# Mutating a minibinder against an ArsR family regulator

The target was an ArsR family transcriptional regulator from Rhodocyclales.

Target sequence: MEPPVAHRQEEINTLPCADERVSEAVASLQDDLDAGLFKALSDPTRLRIVSILVKHGRLSIAEITAHCPQDRSVVSRHLKHLREQGIVTHLKDGRFSYYELDGFEIMRRLQRILEQMSVLMRSCYPDAMRAFEAESASRCVATSRSSPEHA

Starting binder sequence: GVEEVIRAAEEVLESPDPSPSEILEALLELVKYFVSGEISPEEKLELFKLAHELFRALLESAKQ

Modelled complex:
């Protein structure tokens, strides 16, 4: 039997989420959820192909297929999907055809997502975000061991 | 629910060698709940922390 008093304290510490930056951040996050990135990366075979390319770099379709249990036609279909979504780049060097991950673009999209989440946290939950940031910053300082002299 | 999403992310982070696909799946599901959430500020902060840890894990996976 614990009373619900703790919920009231949390609500008091929360600021309203009605500014334009919050609206833009929500829209951006929703676009990323609805865009092809989430769909492209939700398939286990496509994620395996991404992992292979992260680990090995630029590979031909034959080389990618050698790392997959699926046959070449299945791998080719997934590579087409990944290319259409901007996740892989198809490179031709004369007669040779290679694929490589656009890892910079993928990481940039993911980092943008994290930045938009940070905007929401700072705007809507500033006390929680301030505590998180203070804890992260104090890690280097707070390891002094001395109890009465905590900085 | 959000509790299942948090548990799944924690399982990925506790794995000694999580695949990039496992990390991405957990991260994307966290973002979904973070954006849509009728969840408490503490739950949003937890999702935020886990998202950063998953992103760091994905970067480590890319170095291999």
């Amino acid at each position: 039997m614990e009373p619900p008093v703790a919920h009231r304290q949390e609500e008091i510490n929360t600021l309203p989420c009605a500014d334009e930056r919050v609206s833009e951040a929500v829209a951006s996050l929703q676009d990323d959820l609805d865009a092809g990135l989430f769909k492209a990366l939700s398939d286990p075979t496509r994620l395996r192909i991404v992992s292979i390319l992260v680990k090995h770099g630029r590979l031909s379709i034959a080389e990618i297929t050698a790392h997959c249990p699926q046959d070449r036609s299945v791998v080719s279909r997934h590579l087409k999907h990944l290319r259409e979504q901007g996740i892989v780049t198809h490179l031709k060097d004369g007669r040779f055809s290679y694929y490589e991950l656009d890892g910079f673009e993928i990481m940039r999209r993911l980092q943008r997502i994290l930045e938009q989440m940070s905007v929401l946290m700072r705007s809507c939950y500033p006390d929680a975000m301030r505590a998180f940031e203070a804890e992260s910053a104090s890690r280097c300082v707070a390891t002094s061991r001395s109890s009465p002299e905590h900085a | 629910g959000v509790e299942e999403v948090i548990r799944a992310a924690e399982e990925v982070l506790e794995s000694p060698d999580p695949s990039p696909s496992e990390i991405l799946e957990a991260l994307l599901e966290l973002v979904k709940y973070f954006v849509s959430g009728e969840i408490s500020p503490e739950e949003k902060l937890e999702l935020f922390k886990l998202a950063h840890e998953l992103f760091r894990a994905l970067l480590e996976s890319a170095k291999q």

All structures and binding effects described here were predicted by computer, not measured experimentally.

## Variant 1: L28Y and A51L

In the starting binder, L28 in helix 2 rested against target F38 and L41, and A51 in helix 3 touched target M117. Enlarging both was predicted to be severely damaging, so the starting design remained the running best. No reliable binding arrangement emerged. The larger side chains may have crowded the interface, though neither can be blamed individually.

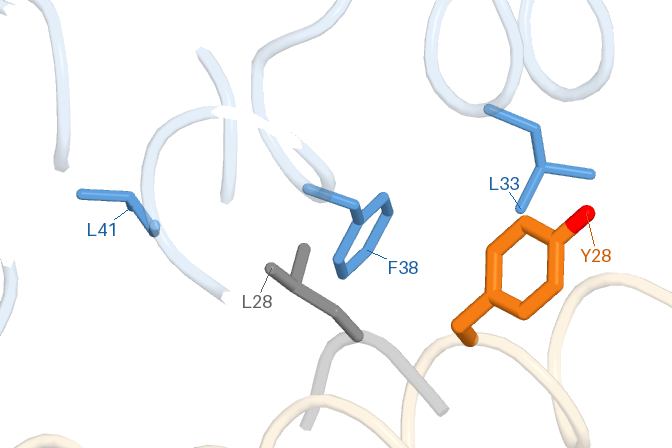
Binder L28Y beside target L33, F38 and L41, with the old side chain gray, the new one orange and target residues blue. In every panel, a dashed line is a polar contact in that particular model; some don't hold up in repeat predictions, and the text doesn't count them.

## Variant 2: S36Y

Binder S36, in helix 2, had no lasting contact with the target. Tyrosine here was predicted to be advantageous, and the variant became the running best. Y36 lay against target Q30 and L33 and hydrogen-bonded to target D34. Its ring probably bridged a gap that serine could not, while carrying a hydroxyl within reach of the carboxylate.

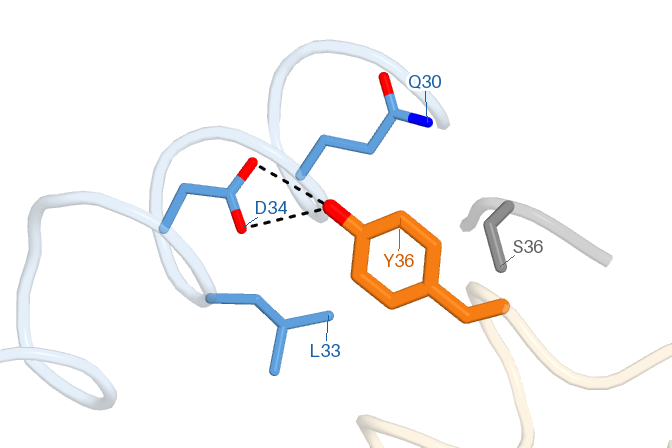
Binder S36Y with target Q30, L33 and D34.

## Variant 3: K49Y

In helix 3, binder K49 leaned on target F132 and formed a salt bridge with target E135. The mutation was predicted to be tolerated, without benefit, and was not kept. Y49 still met F132, but the salt bridge disappeared and the binder shifted. Aromatic packing may have offset the lost charge pairing.

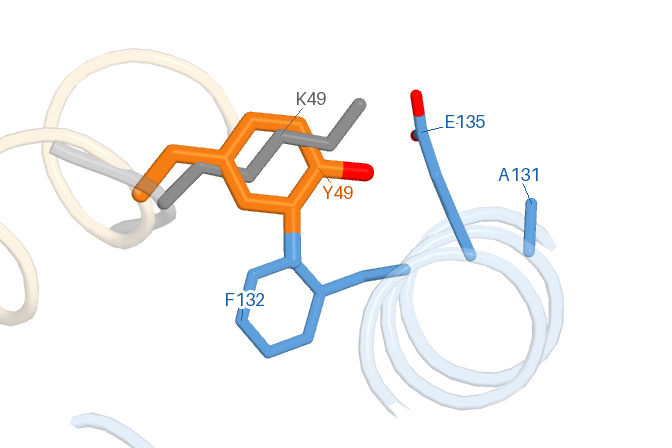
Binder K49Y near target A131, F132 and E135.

## Variant 4: F34L, F48L and K63R

Binder F34, in helix 2, contacted target M117, L120 and M121. In helix 3, F48 nestled among target M117, S118, M121, M129 and F132, while K63 had no regular partner. Predicted to be severely damaging, the combination was discarded. The complex could not be modelled reliably. Shrinking both aromatic residues plausibly left their shared hydrophobic patch underfilled.

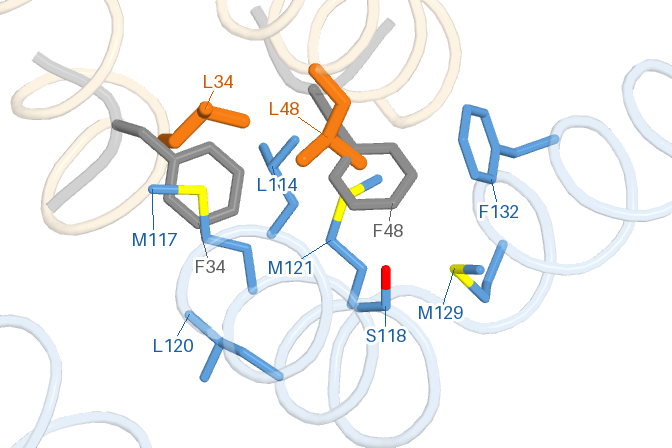
Binder F48L and F34L among target M117, L120, M121, M129 and F132.

## Variant 5: K44R and A51S

Binder K44, in helix 3, touched target Y125, and binder A51 touched target M117. Together the mutations were predicted to be advantageous, and both joined Y36 in the running best.

R44 hydrogen-bonded to the backbone of target E10 and lay against target I12, M121 and Y125, whereas binder S51 only grazed target L114 and M117. Binder F34 also reached target I12, and binder I39 formed a backbone-to-backbone hydrogen bond with target E10. Arginine's broad, hydrogen-donating tip may have secured this target loop, although neither mutation was tested alone.

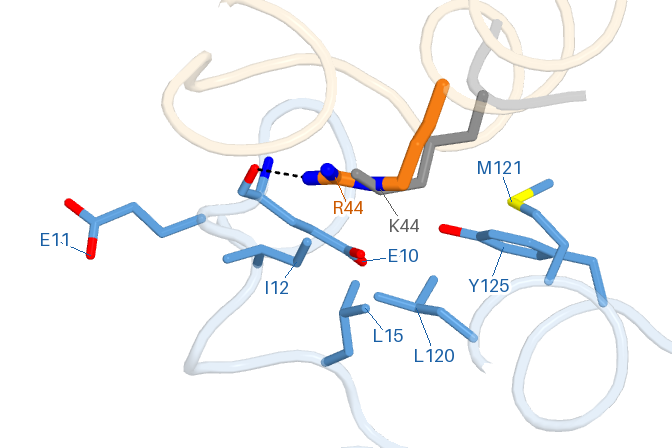
Binder K44R with target E10, I12, M121 and Y125.

## Variant 6: F55Y

Binder F55, in helix 3, sat among target M107, L110, Q111 and L114. Adding a hydroxyl was predicted to be neutral, and the running best kept phenylalanine. Y55 had the same neighbours, suggesting that the ring common to both residues did the work.

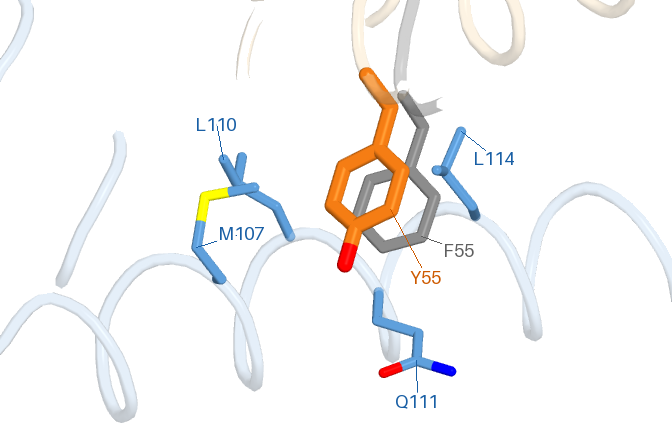
Binder F55Y against target M107, L110, Q111 and L114.

## Variant 7: E25A, G37P and R44K

Binder E25, in helix 2, contacted target L47, and G37, in the following loop, brushed target E10 and E11. Binder R44 engaged target E10, I12, M121 and Y125. This set was predicted to be damaging and was dropped.

A25 scarcely reached L47, P37 had no stable partner, and K44 retained only Y125. Binder F34 traded target I12 for L29, and Y36 lost its packing against target Q30 and L33. Removing arginine's link to the target loop probably contributed, but proline's rigidity or the shorter residue 25 could also have mattered.

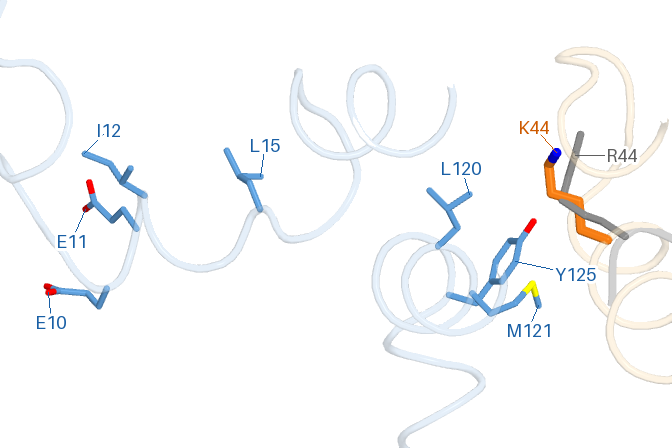
Binder R44K near target E10, I12, M121 and Y125.

## Variant 8: L45Y and L59I

Along helix 3, binder L45 touched target M121 and A128, and binder L59 touched target M107. The pair was predicted to be tolerated, but brought no gain and was not adopted. Both replacements kept their partners, although binder R44 lost target M121. They apparently offered comparable nonpolar surface.

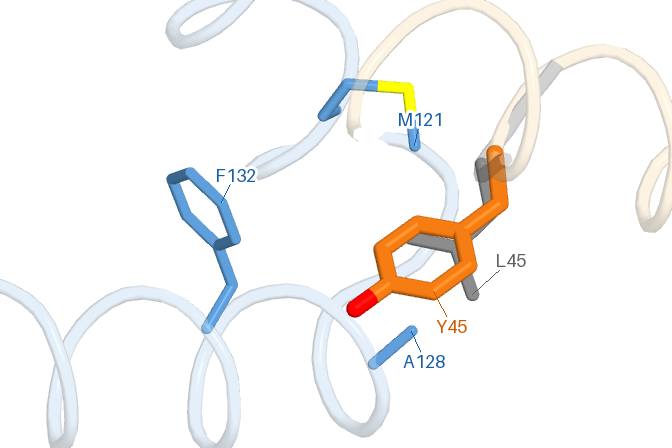
Binder L45Y beside target M121, A128 and F132.

## Variant 9: K49R and H52L

Binder K49 rested on target F132, and H52, a turn further along helix 3, on target L114. Changing both was predicted to be damaging, and the running best stood. R49 kept F132, while L52 met both L114 and F132. These contacts did not explain the decline.

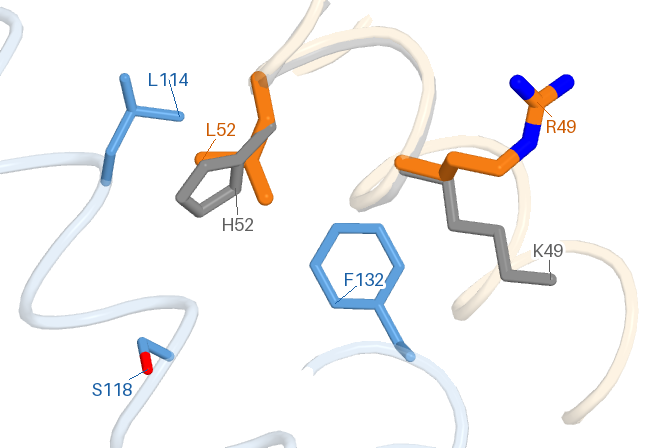
Binder H52L and K49R with target L114, S118 and F132.

## Variant 10: E38Y, P41N and S51L

Binder loop residue E38 lay against target E11, bringing like charges together. In helix 3, P41 touched target Y125, and binder S51 skimmed target L114 and M117. The variant was predicted to be severely damaging and was set aside.

Y38 still touched E11, N41 added a hydrogen bond to Y125, and L51 pressed against M117, so the contacts offered no clear cause. Leucine at binder position 51 also appeared in variant 1, hinting that this site suits a small residue.

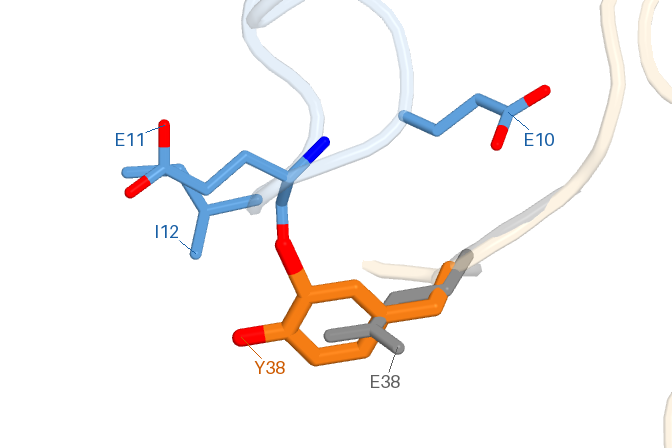
Binder E38Y beside target E10, E11 and I12.

## Variant 11: L28K, E38Q and L45R

Binder L28 contacted target F38 and L41, binder E38 adjoined target E11, and binder L45 touched target M121 and A128. The combination was predicted to be advantageous, and all three mutations entered the running best.

K28 kept only F38, Q38 kept E11, and R45 kept only A128. Binder S51 settled against target M117, while binder E25, F34 and R44 lost target L47, I12 and M121, respectively. With packing reduced, charge is a plausible explanation: glutamine resembles glutamate in shape but does not repel E11. No variant isolated that effect.

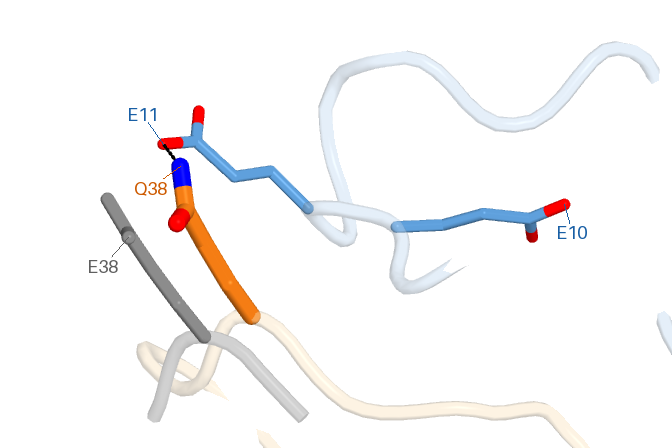
Binder E38Q next to target E10 and E11.

## Variant 12: H52L

Binder H52 now touched both target L114 and F132. On its own, leucine was predicted to be severely damaging, so histidine stayed. L52 kept both neighbours, and binder R44 regained target M121, leaving the loss unexplained by contacts. Histidine's flat shape or polarity may have suited the site in a way that branched, nonpolar leucine could not.

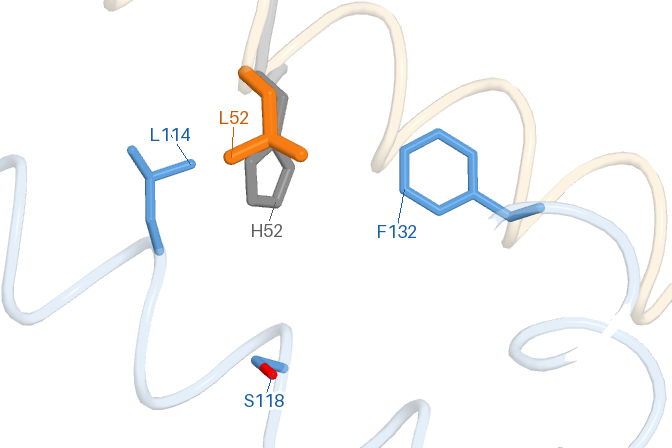
Binder H52L among target L114, S118 and F132.

## Variant 13: G37H, I39R and H52L

In the binder loop, G37 lightly touched target E10 and E11, and I39 shared a backbone hydrogen bond with E10. Binder H52 lay against target L114 and F132. These mutations were predicted to be highly damaging, and none was retained.

H37 found no consistent partner, R39 merely grazed target Y125, and L52 kept histidine's neighbours. The bonds from binder positions 39 and 44 to E10 vanished, as did binder Q38's contact with E11. H52L could have accounted for the result alone, though releasing the target loop may have added to it.

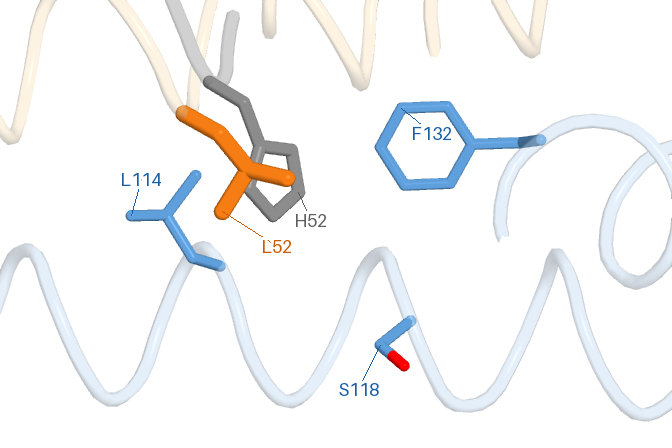
Binder H52L with target L114, S118 and F132.

## Variant 14: A62F

Near the end of helix 3, binder A62 made no persistent target contact. Phenylalanine was predicted to be damaging and was not carried forward.

F62 reached target L47, V50 and V54, and binder R45 gained target A131 and F132. However, binder S21 lost its hydrogen bond to target S51, binder L24 exchanged target L110 for L47, and binder Q38 left target E11. Accommodating the ring probably disturbed more useful interactions than it created.

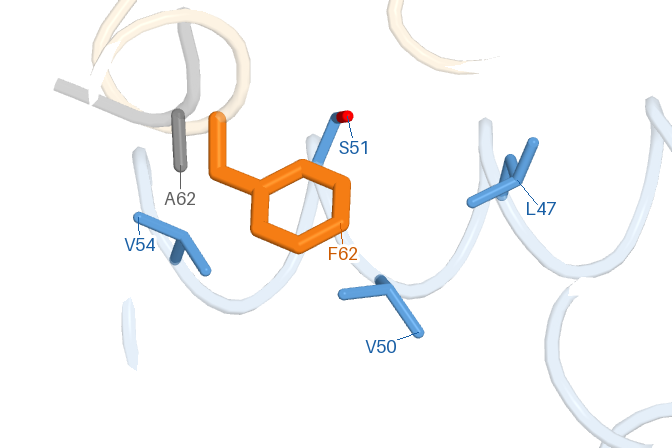
Binder A62F near target L47, V50, S51 and V54, with the old binder laid onto the new pose.

## Variant 15: R44I and F48I

Binder R44 hydrogen-bonded to target Y125 and the E10 backbone, while binder F48 occupied the patch around target M117, M121, M129 and F132. Isoleucine at both sites was predicted to be severely damaging, leaving the running best unchanged. No dependable model of the complex resulted. Short, branched and nonpolar, isoleucine presumably replaced neither arginine's reach nor phenylalanine's broad face.

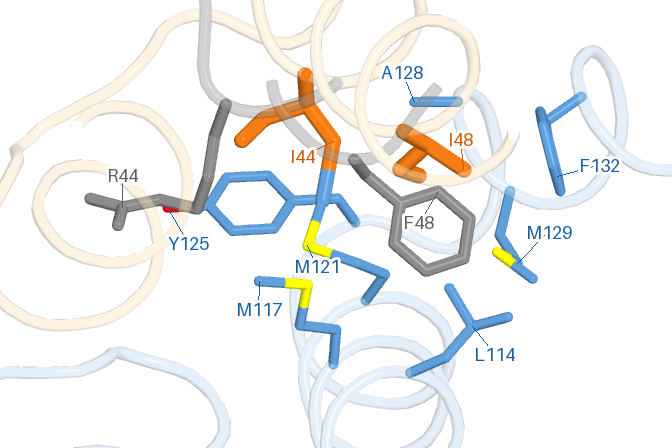
Binder F48I and R44I with target M117, M121, Y125, M129 and F132.

## Variant 16: E53D

Binder E53, in helix 3, made only glancing contact with target R139. Shortening it was predicted to be tolerated, with no real change, and glutamate remained. D53 formed a salt bridge with R139. Such pairs often yield little at an interface's edge, where water competes for both charges, and that may have applied here.

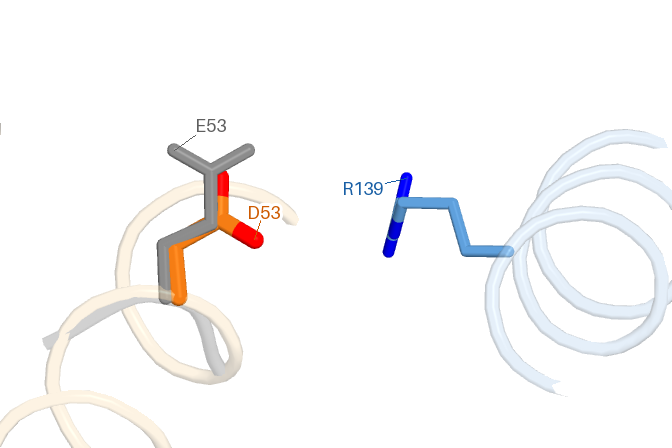
Binder E53D beside target R139.

## Variant 17: F34Y and F48L

Binder F34 touched target M117, L120 and M121, while binder F48 touched target M117, S118, M121, M129 and F132. The pair of mutations, predicted to be damaging, was not kept.

Y34 hydrogen-bonded to the M117 backbone but lost M121, and L48 retained all the old partners. Amid other rearrangements, binder S21 and I39 lost their hydrogen bonds to target S51 and E10, respectively. A hydroxyl in this oily patch, a smaller residue 48, or both may have altered how the binder sat.

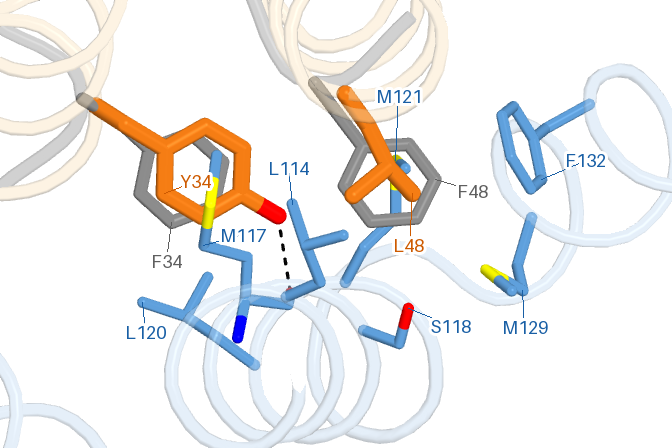
Binder F48L and F34Y among target M117, L120, M121, M129 and F132.

## Variant 18: R44H

Binder R44 linked target Y125 and the E10 backbone through hydrogen bonds. Histidine was predicted to be damaging, so arginine was retained. H44 preserved the packing and hydrogen bond with Y125 but missed E10. Binder Q38 and I39 also lost their holds on target E11 and E10, suggesting that arginine's length helped keep the two loops together.

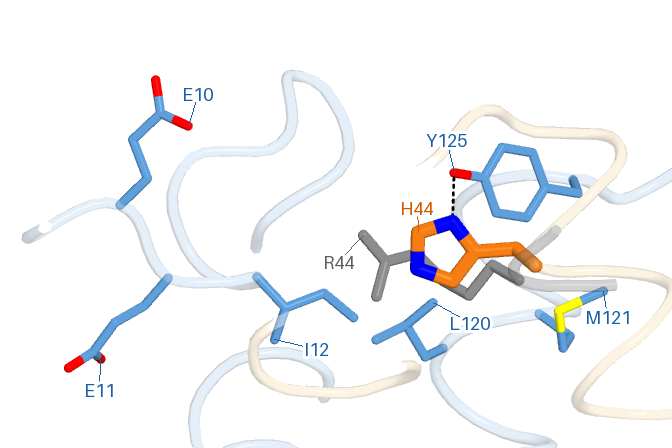
Binder R44H with target E10, E11, I12 and Y125.

## The final design

Variant 11 was the overall best, carrying L28K, S36Y, E38Q, K44R, L45R and A51S. Together these were predicted to be strongly advantageous over the start, and the interface was modelled with confidence.

Final binder sequence: GVEEVIRAAEEVLESPDPSPSEILEALKELVKYFVYGQISPEERRELFKLSHELFRALLESAKQ

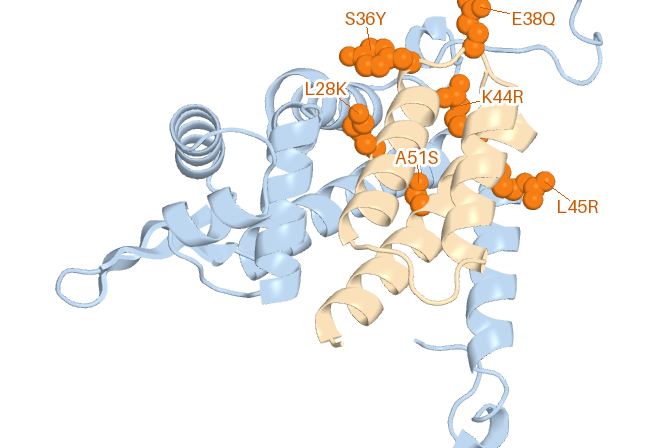
The final complex, with the target pale blue, the binder pale orange and side chains that differ from the start as orange spheres.

## What this target wants from a binder

The predictions favored a hydrophobic core, with binder F34 and F48 against the target's methionine-rich patch around M117 and M121. Binder position 55 accepted either phenylalanine or tyrosine beside target M107 and L114. Binder L24, L27, V31, V35 and L58 supplied further nonpolar contacts but were never varied.

Around that core, they favored binder tyrosine at 36 to reach target D34, arginine at 44 to connect target E10 and Y125, and histidine over leucine at 52. Neutral glutamine at 38, a small residue at 51, and long, positively charged residues at 28 and 45 were supported only in combinations.

The predictions argued against shrinking the core aromatics, shortening binder residue 44, adding bulk at 62 or disturbing the loop around binder I39. An extra contact was no guarantee of better predicted binding, particularly when established ones were lost along the way.